# Recognition of THEM4 by a helical minibinder

The target was acyl-coenzyme A thioesterase THEM4 from Mycobacteriaceae.

Target sequence: MTEASKTASASRGGFPDVRPVEDAPPELGRFVAALHRLQDLTVSTRPDPALWAAAAEHVESAGALLDGHQVSEVEAVAGRVLSLPGLGHPLLPPWTITSAGPDGVTMAGHFTQSHVGGNQAVHGGMIPLLYDWLCGMVVTCAEIRPTRTAYLHVDYRKITPIDEPLTAHGRVSELDGRKAFVTATMTAADGTVLTEANGLMVRLLPHQP

Starting binder sequence: MSEEEKIEARARALMREFRAYLDRLESGSSDETLEEAKASLKRFREAFRDVISRYKGSSEELEMLIAYYSYIQYLESKL

This is the structural model for those sequences.
């Protein structure tokens, strides 16, 4: 593999596409879980200023351990560890895929305190984040990858609670050339539809980034 | 073996086969023509599609199957 080949591959598509990471080191999974818990504690506690200062030093020290070990996007693993909830990405909620096929994709999970927008309700921006991820899985299972999201429309029918099991299901509702229209719903454990989404995913042409 | 056990065994075998295929591509030891590579990727894509649609095992393994399935489609897009 030549240096020119690596450079061309890294610049193509605007997507760093690499072979799946099969073995996540357990240390990565542990670290990501600790970050999620820290985010929940950050938004739900009120220690005195001295404790914030001490906590900040610990977080800065953790950052210092990682600093200097940066790799290119194509070599990075977080967000690509499919055996971990949320792909091992600290931004993504720790949801998993429970079924997949030509009739659609189902994911399950819950949101936590760090995802609250107010009154123990999930922040409205977290819902589209999950739906965009679901749409990507839906189009993969419909064999029309690679795509880009052209738009994502979300209808908020009812408040989405934190700390309760939720299910999301999406499918391709229409194919029109390179356009894949995806419909999806997020439901509570009792089957109540909480939100709905409609997305347009557009298949990339062979030379598009 | 139960039907579920057969699908799970097929899934693991399929992933092993595809990893070996990828290893040959990445090392430069594959002697496939462009048309042979397209045919290989199509066969893998169809096999992964079938296994995924019938898979009832762990979410972790299902997600790995989907990851390979997605990667095949990426490779096909480059050809």
């Amino acid at each position: 593999m030549t240096e020119a080949s690596k450079t061309a591959s890294a610049s193509r598509g605007g997507f760093p596409d690499v072979r799946p990471v099969e073995d996540a080191p357990p240390e990565l999974g542990r670290f990501v879980a600790a970050l999620h818990r820290l985010q929940d504690l950050t938004v739900s506690t009120r220690p005195d200023p001295a404790l914030w200062a001490a906590a900040a030093e610990h977080v800065e020290s953790a950052g210092a351990l990682l600093d200097g070990h940066q790799v290119s996007e194509v070599e990075a693993v977080a967000g690509r560890v499919l055996s971990l909830p949320g792909l091992g990405h600290p931004l993504l909620p720790p949801w998993t895929i429970t079924s997949a096929g030509p009739d659609g994709v189902t994911m399950a999970g819950h949101f936590t305190q760090s995802h609250v927008g107010g009154n123990q309700a999930v922040h409205g921006g977290m819902i589209p984040l999950l739906y965009d991820w679901l749409c990507g899985m839906v189009v993969t299972c419909a064999e029309i990858r690679p795509t880009r999201t052209a738009y994502l429309h979300v209808d908020y029918r009812k408040i989405t609670p934190i700390d309760e099991p939720l299910t999301a299901h999406g499918r391709v509702s229409e194919l029109d050339g390179r356009k894949a229209f995806v419909t999806a719903t997020m439901t509570a454990a009792d089957g109540t539809v909480l939100t709905e989404a409609n997305g347009l995913m557009v298949r990339l042409l062979p030379h598009q980034p | 073996m139960s039907e579920e056990e057969k699908i799970e065994a097929r899934a693991r075998a399929l992933m092993r086969e595809f990893r070996a295929y990828l290893d040959r591509l990445e090392s430069g030891s594959s002697d496939e023509t462009l048309e042979e590579a397209k045919a290989s990727l199509k066969r893998f894509r169809e096999a992964f599609r079938d296994v995924i649609s019938r898979y009832k095992g762990s979410s972790e393994e299902l997600e790995m199957l989907i990851a390979y399935y997605s990667y095949i489609q990426y490779l096909e897009s480059k050809l």

All structures and binding outcomes described here were predicted by computer, and none was measured.

## Binder helices 2 and 3

The first mutant, with asparagine in place of the binder's Arg45 and tyrosine in place of its Leu62, scored far below the starting design, which remained the incumbent, or best design so far. On helix 2, Arg45 had formed a salt bridge with target Glu143; on helix 3, Leu62 had rested against target Ser99. The mutant had no reliable pose, so lost charge and added bulk were both plausible causes.

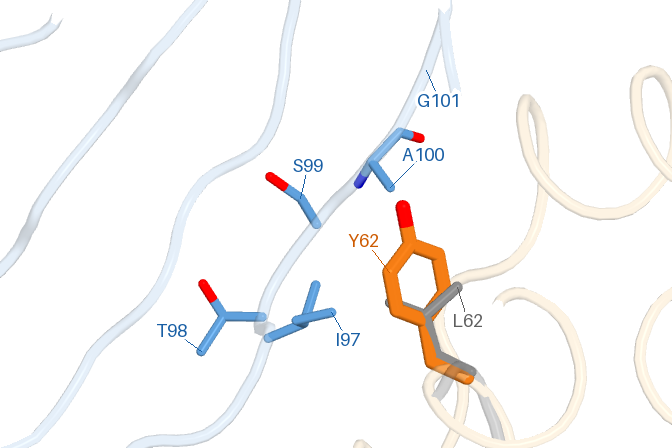
Tyrosine in place of Leu62, overlaid on the earlier pose near target Ile97 to Gly101, with the old side chain gray, the new one orange and target residues blue. Dashes in these pictures mark polar contacts in a single prediction; the discussion ignores those that don't recur across predictions.

Leucine in place of Ile52, with proline in place of Ser77, was predicted to be harmful. Leucine preserved the contact with target Ala100, but proline gave up serine's contact with target Pro146, and binder Tyr69 left target Thr140. Proline lacks a backbone amide hydrogen and may have unsettled the end of helix 3.

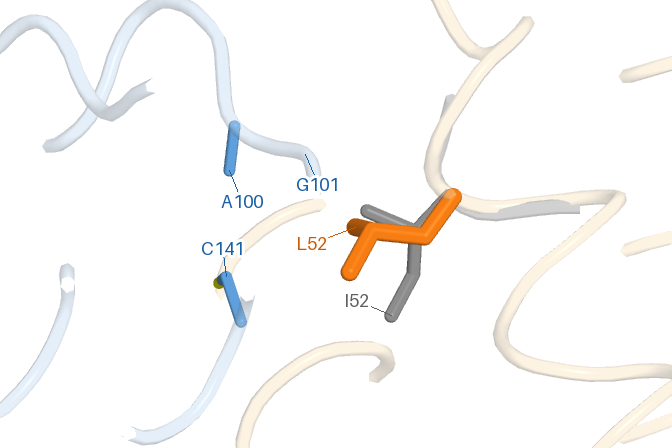
Leucine in place of Ile52, with target Ala100, Gly101 and Cys141.

A mutant carrying glutamate in place of Gln73 and histidine in place of Tyr74 scored far below the incumbent and could not be placed with confidence. Gln73 had hydrogen-bonded to the backbone of target Thr140 and Arg145, while Tyr74 had lain against target Asp17. Glutamate cannot donate hydrogen bonds as glutamine does, and it might also have been repelled by target Glu143.

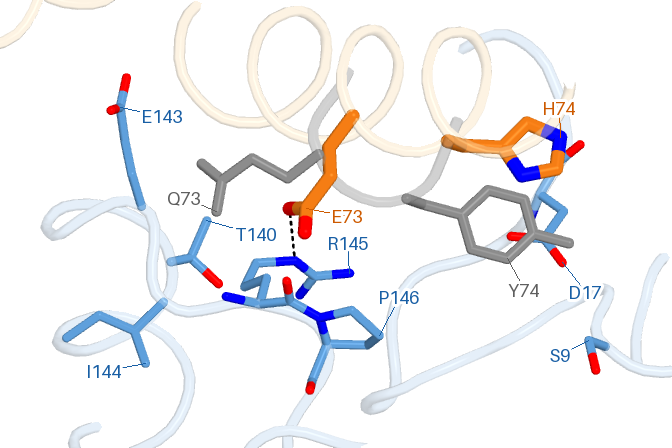
Glutamate in place of Gln73 and histidine in place of Tyr74, near target Asp17, Thr140, Glu143 and Arg145.

## The middle of helix 3 and its flanks

Tyrosine in place of Met64 and valine in place of Ile66 together scored above the incumbent, and both were carried forward. Methionine had touched only target Glu22. Tyrosine also reached target Pro20 and Leu82 and hydrogen-bonded to the backbone of target Val21, while the smaller valine kept target Ile97 but released Ala100. A broad ring with a polar tip seemed suited to this mixed surface, although valine's share was unknown.

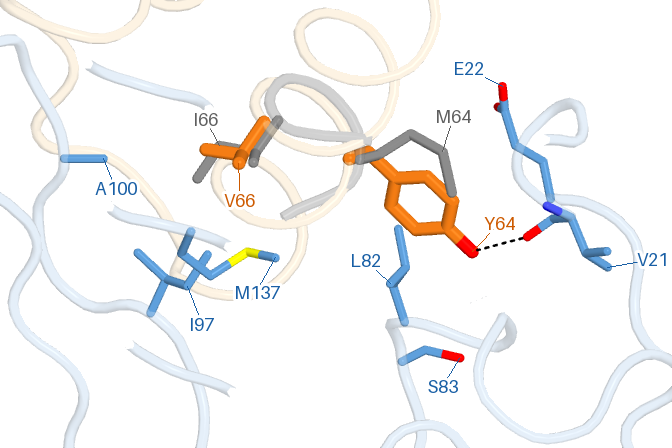
Tyrosine in place of Met64 and valine in place of Ile66, near target Val21, Glu22, Leu82 and Ile97.

The next mutant combined glutamate in place of Leu22, tyrosine in place of Arg49, leucine in place of Ile52 and glycine in place of Ser53. It was predicted to be very harmful, and no dependable pose emerged. Leu22 had packed against target Arg19, Arg49 had paired with target Glu143, and positions 52 and 53 had faced target Ala100. Losing the salt bridge or loosening helix 2 with glycine could each have contributed.

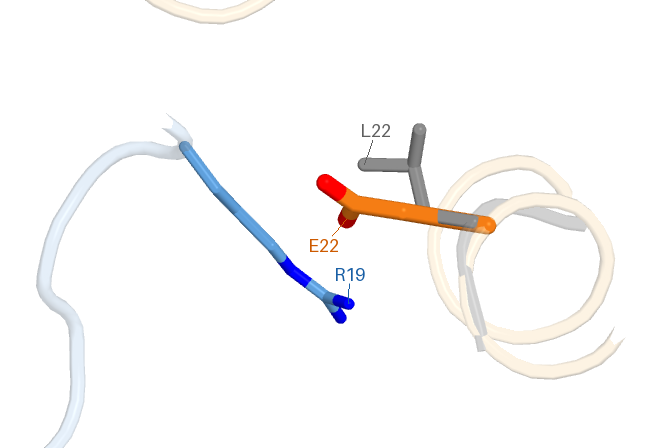
Glutamate in place of Leu22, overlaid on the earlier pose beside target Arg19.

With tyrosine in place of Asp23 and phenylalanine in place of Lys78, the design scored level with the incumbent, and neither was kept. On helix 1, position 23 lost its salt bridge to target Arg19, while position 78, previously free, met target Ser11. These changes may have offset each other, or both may have mattered little.

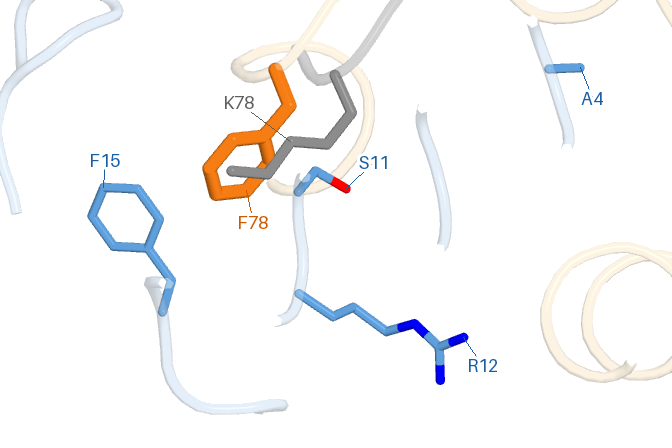
Phenylalanine in place of Lys78, with target Ala4, Ser11, Arg12 and Phe15.

Valine in place of Ser53, paired with histidine in place of Tyr74, scored far below the incumbent and left the pose uncertain. Ser53 had only grazed target Ala100 and Pro102. The recurrence of His74 in a large loss cast suspicion on removing tyrosine from target Asp17, though valine's low helix propensity offered another explanation.

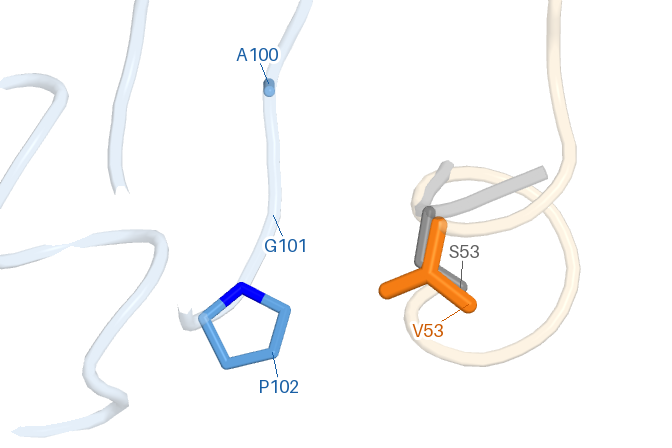
Valine in place of Ser53, overlaid on the earlier pose near target Ala100, Gly101 and Pro102.

Tyrosine in place of Ala67, with phenylalanine in place of Tyr69, was predicted to be helpful, and this mutant became the incumbent. Alanine had touched target Pro20, whereas tyrosine reached target Leu82, Leu87 and Met137 and hydrogen-bonded to Trp133. It apparently filled a hydrophobic recess with a polar partner for its hydroxyl. Phe69 packed against target Thr140, Cys141 and Glu143, giving up the hydrogen bond to that glutamate.

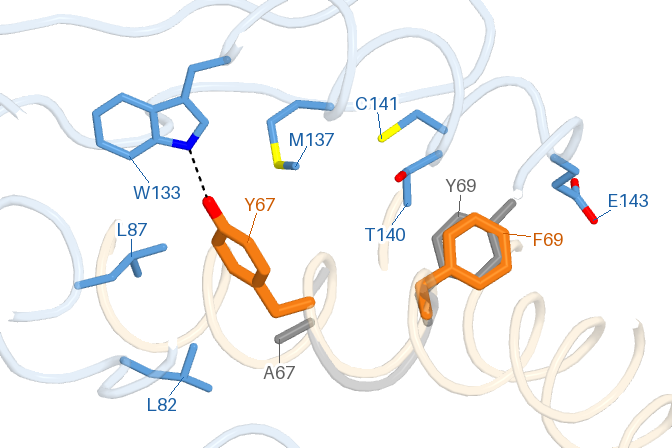
Tyrosine in place of Ala67 and phenylalanine in place of Tyr69, among target Leu82, Leu87, Trp133, Met137, Cys141 and Glu143.

## Around the target's Arg19, Glu22 and Glu143

Asparagine in place of Asp23 and lysine in place of Tyr64 were predicted to be harmless, but were not adopted. Asparagine exchanged the salt bridge to target Arg19 for a hydrogen bond. Lysine still touched target Leu82 and formed a salt bridge with target Glu22, suggesting that a long chain with a charged tip could stand in for the ring.

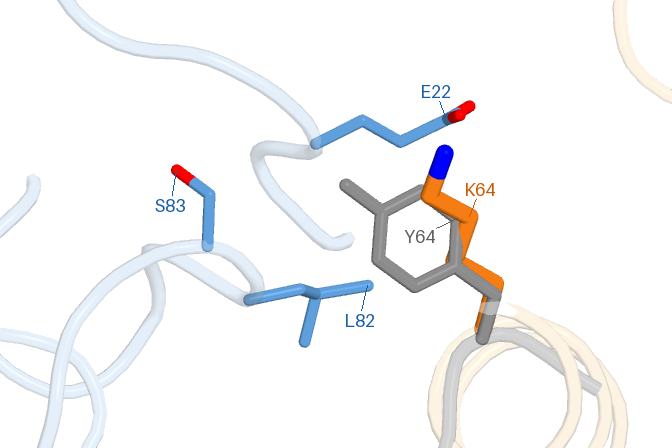
Lysine in place of Tyr64, with target Glu22, Leu82 and Ser83.

The mutant with histidine in place of Leu22 and lysine in place of Arg49 scored below the incumbent. Histidine still met target Arg19, and lysine still paired with target Glu143. Elsewhere, however, binder Glu26 came close to the like-charged target Asp17, and binder Ser59 and Ser77 lost hydrogen bonds to target Ile97 and Arg12, respectively. The cost may have come from these indirect shifts.

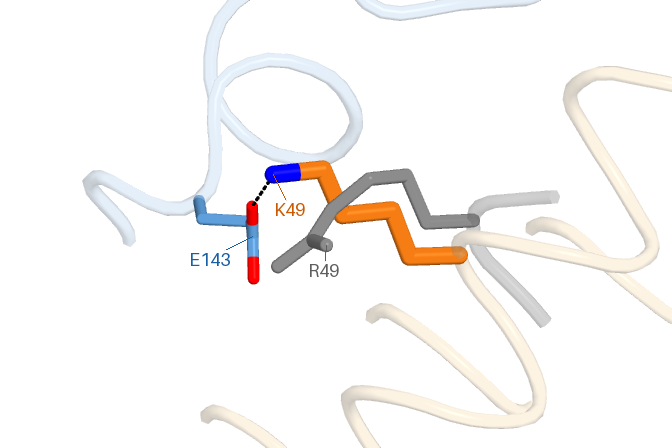
Lysine in place of Arg49, beside target Glu143.

Histidine in place of Leu62, phenylalanine in place of both Tyr68 and Tyr71, and arginine in place of Lys78 were together predicted to be very harmful. No convincing pose was found. Leu62 had lain along target Ile97 to Ala100, Tyr68 had hydrogen-bonded to target Glu22, Tyr71 had covered target Val18 to Pro20, and Lys78 had adjoined target Arg12. A more polar position 62 or the missing hydroxyls might have been responsible.

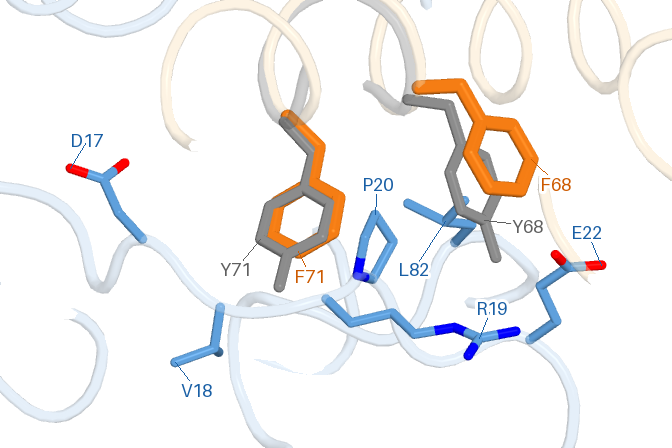
Phenylalanine in place of Tyr68 and Tyr71, overlaid on the earlier pose near target Val18, Arg19, Pro20 and Glu22.

Tyrosine in place of Leu25, with glutamine in place of Lys78, scored about the same as the incumbent, which stayed. Neither residue at position 25 held a steady target contact. Glutamine removed a positive charge near target Arg12 but also lost the packing there and on target Thr7, perhaps an even trade.

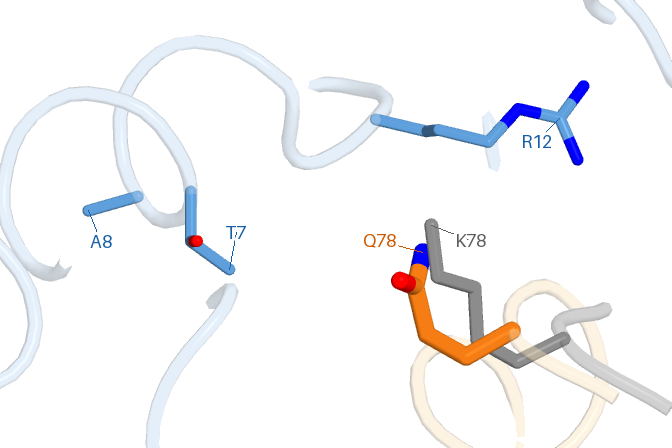
Glutamine in place of Lys78, with target Thr7, Ala8 and Arg12.

## The packing face of helix 3 and its polar borders

A further mutant placed isoleucine, leucine, valine and histidine at Leu62, Val66, Phe69 and Tyr74, respectively, and scored far below the incumbent. Ile62 retained only target Ser99, Val69 scarcely reached target Thr140, and His74 kept target Asp17 but lost Thr7, Ala8 and Arg12. Leu66 found new neighbors, including target Phe15 and Met137, while binder Tyr67 lost its bond to target Trp133. The helix appeared to have been reseated less favorably.

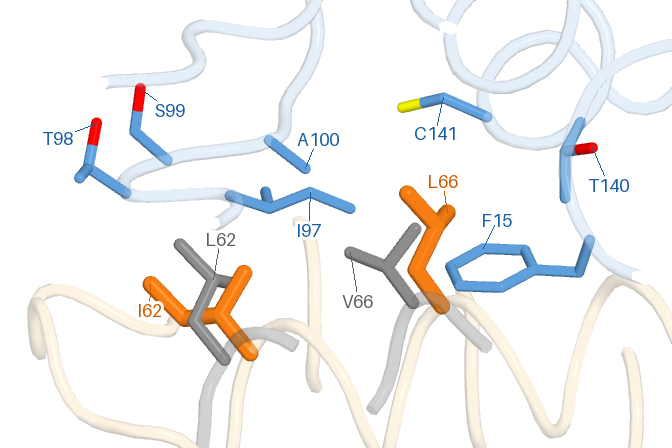
Leucine in place of Val66 and isoleucine in place of Leu62, near target Phe15, Ile97, Ser99 and Cys141.

Lysine in place of Arg49, now with arginine in place of Tyr64, was predicted to be harmful. Lys49 kept the salt bridge to target Glu143, and Arg64 paired with target Glu22 while touching Leu82, so the contacts did not explain the loss. Both mutants bearing Lys49 had fared worse, hinting at a preference for arginine's broader charged group there.

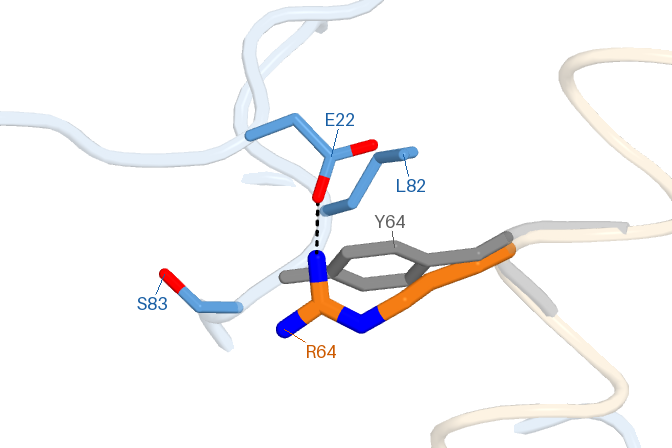
Arginine in place of Tyr64, with target Glu22, Leu82 and Ser83.

Aspartate in place of the binder's Arg19, together with methionine in place of Ile52, scored below the incumbent. Aspartate gained a salt bridge with the target's own Arg19 but set a negative charge beside target Glu22, arginine's former partner. Binder Tyr68 also lost its bond to that glutamate, and Met52 only brushed target Ala100 and Cys141. Repulsion and looser packing were both possible causes.

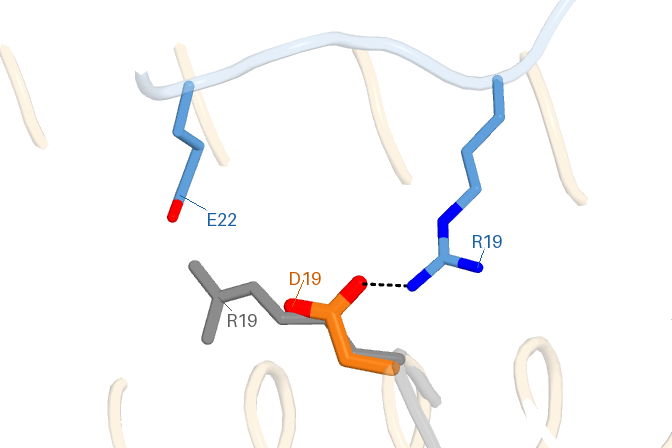
Aspartate in place of binder Arg19, with target Arg19 and Glu22.

Isoleucine in place of Leu22 and tyrosine in place of Phe69 were predicted to be harmless, leaving the incumbent unchanged. Isoleucine maintained the contact with target Arg19, and tyrosine restored the hydrogen bond to target Glu143. Either ring thus seemed acceptable at position 69, which pointed to Tyr67 as the likelier source of the earlier gain.

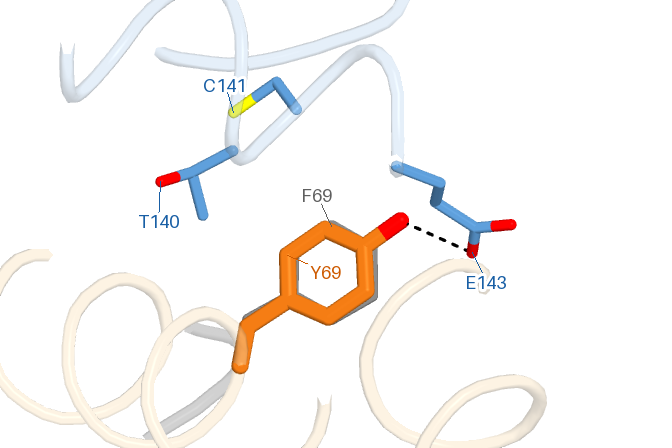
Tyrosine in place of Phe69, with target Thr140, Cys141 and Glu143.

## The ends of helix 3 and neighboring sites

Proline in place of Ser53, leucine in place of Glu63, glycine in place of Ser70 and glutamine in place of Lys78 jointly scored above the incumbent, and all were retained. Proline met target Pro102. Leucine lost glutamate's bond to the backbone of target Ile97 but packed between that residue and target Leu82, a plausible hydrophobic match. Glycine surrendered hydrogen bonds to target Thr140 and Arg145, and glutamine withdrew from target Arg12. No single substitution could be credited.

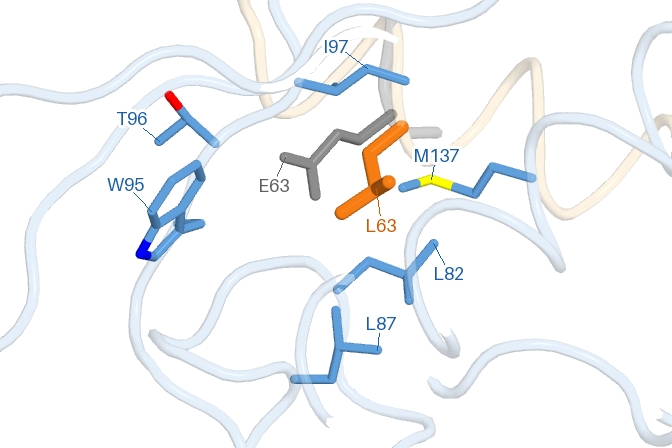
Leucine in place of Glu63, among target Leu82, Leu87, Thr96 and Ile97.

With isoleucine in place of Leu25 and leucine in place of Glu60, the mutant scored on a par with the incumbent and was set aside. Position 25 lost a backbone hydrogen bond to target Ser5. Leu60 added target Leu82 to the existing Ser83 contact, while binder Tyr64 lost its bond to target Val21, so the extra packing brought no evident net benefit.

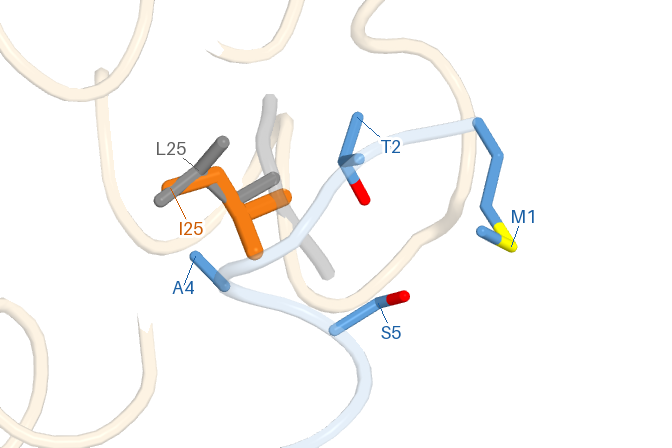
Isoleucine in place of Leu25, with target Met1, Thr2, Ala4 and Ser5.

## The whole interface

The best design carried Pro53, Leu63, Tyr64, Val66, Tyr67, Phe69, Gly70 and Gln78. It scored far above the starting design, and its interface was predicted with confidence.

Final binder sequence: MSEEEKIEARARALMREFRAYLDRLESGSSDETLEEAKASLKRFREAFRDVIPRYKGSSEELLYLVYYFGYIQYLESQL

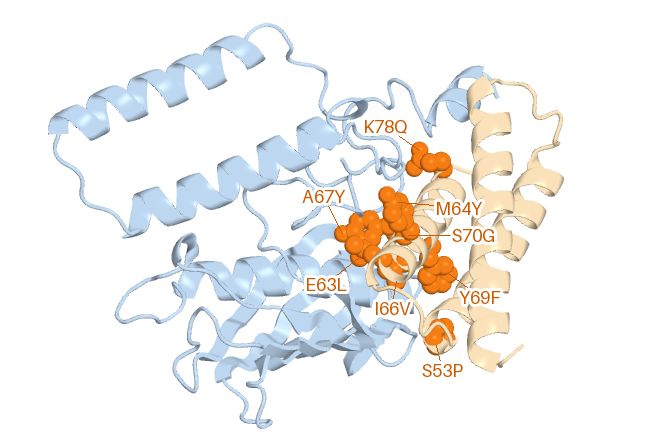
The final complex, with the target pale blue, the binder pale orange and side chains that differ from the start as orange spheres.

The predictions favored an interface carried by helix 3, though substitutions were always tested in groups. At its center, they favored leucine at 63 and tyrosine at 67 against the target's hydrophobic patch around Leu82, with the hydroxyl reaching target Trp133. Around these sat leucine at 62, compact valine at 66, an aromatic ring at 69, and tyrosine or perhaps lysine at 64. At the polar borders, they favored keeping Tyr68, Tyr71 and Tyr74 along target Asp17 to Glu22, and Gln73 against the backbone near target Arg145. Binder arginines suited the target's acids, with 19 facing Glu22 and 45 and 49 facing Glu143. Positions 23, 25, 60 and 78 appeared tolerant.

The substitutions to avoid, on this modelled evidence, were replacements of Leu62 or those arginines, histidine at 74, acids at 19 or 73, a small side chain at 69 and proline at 77.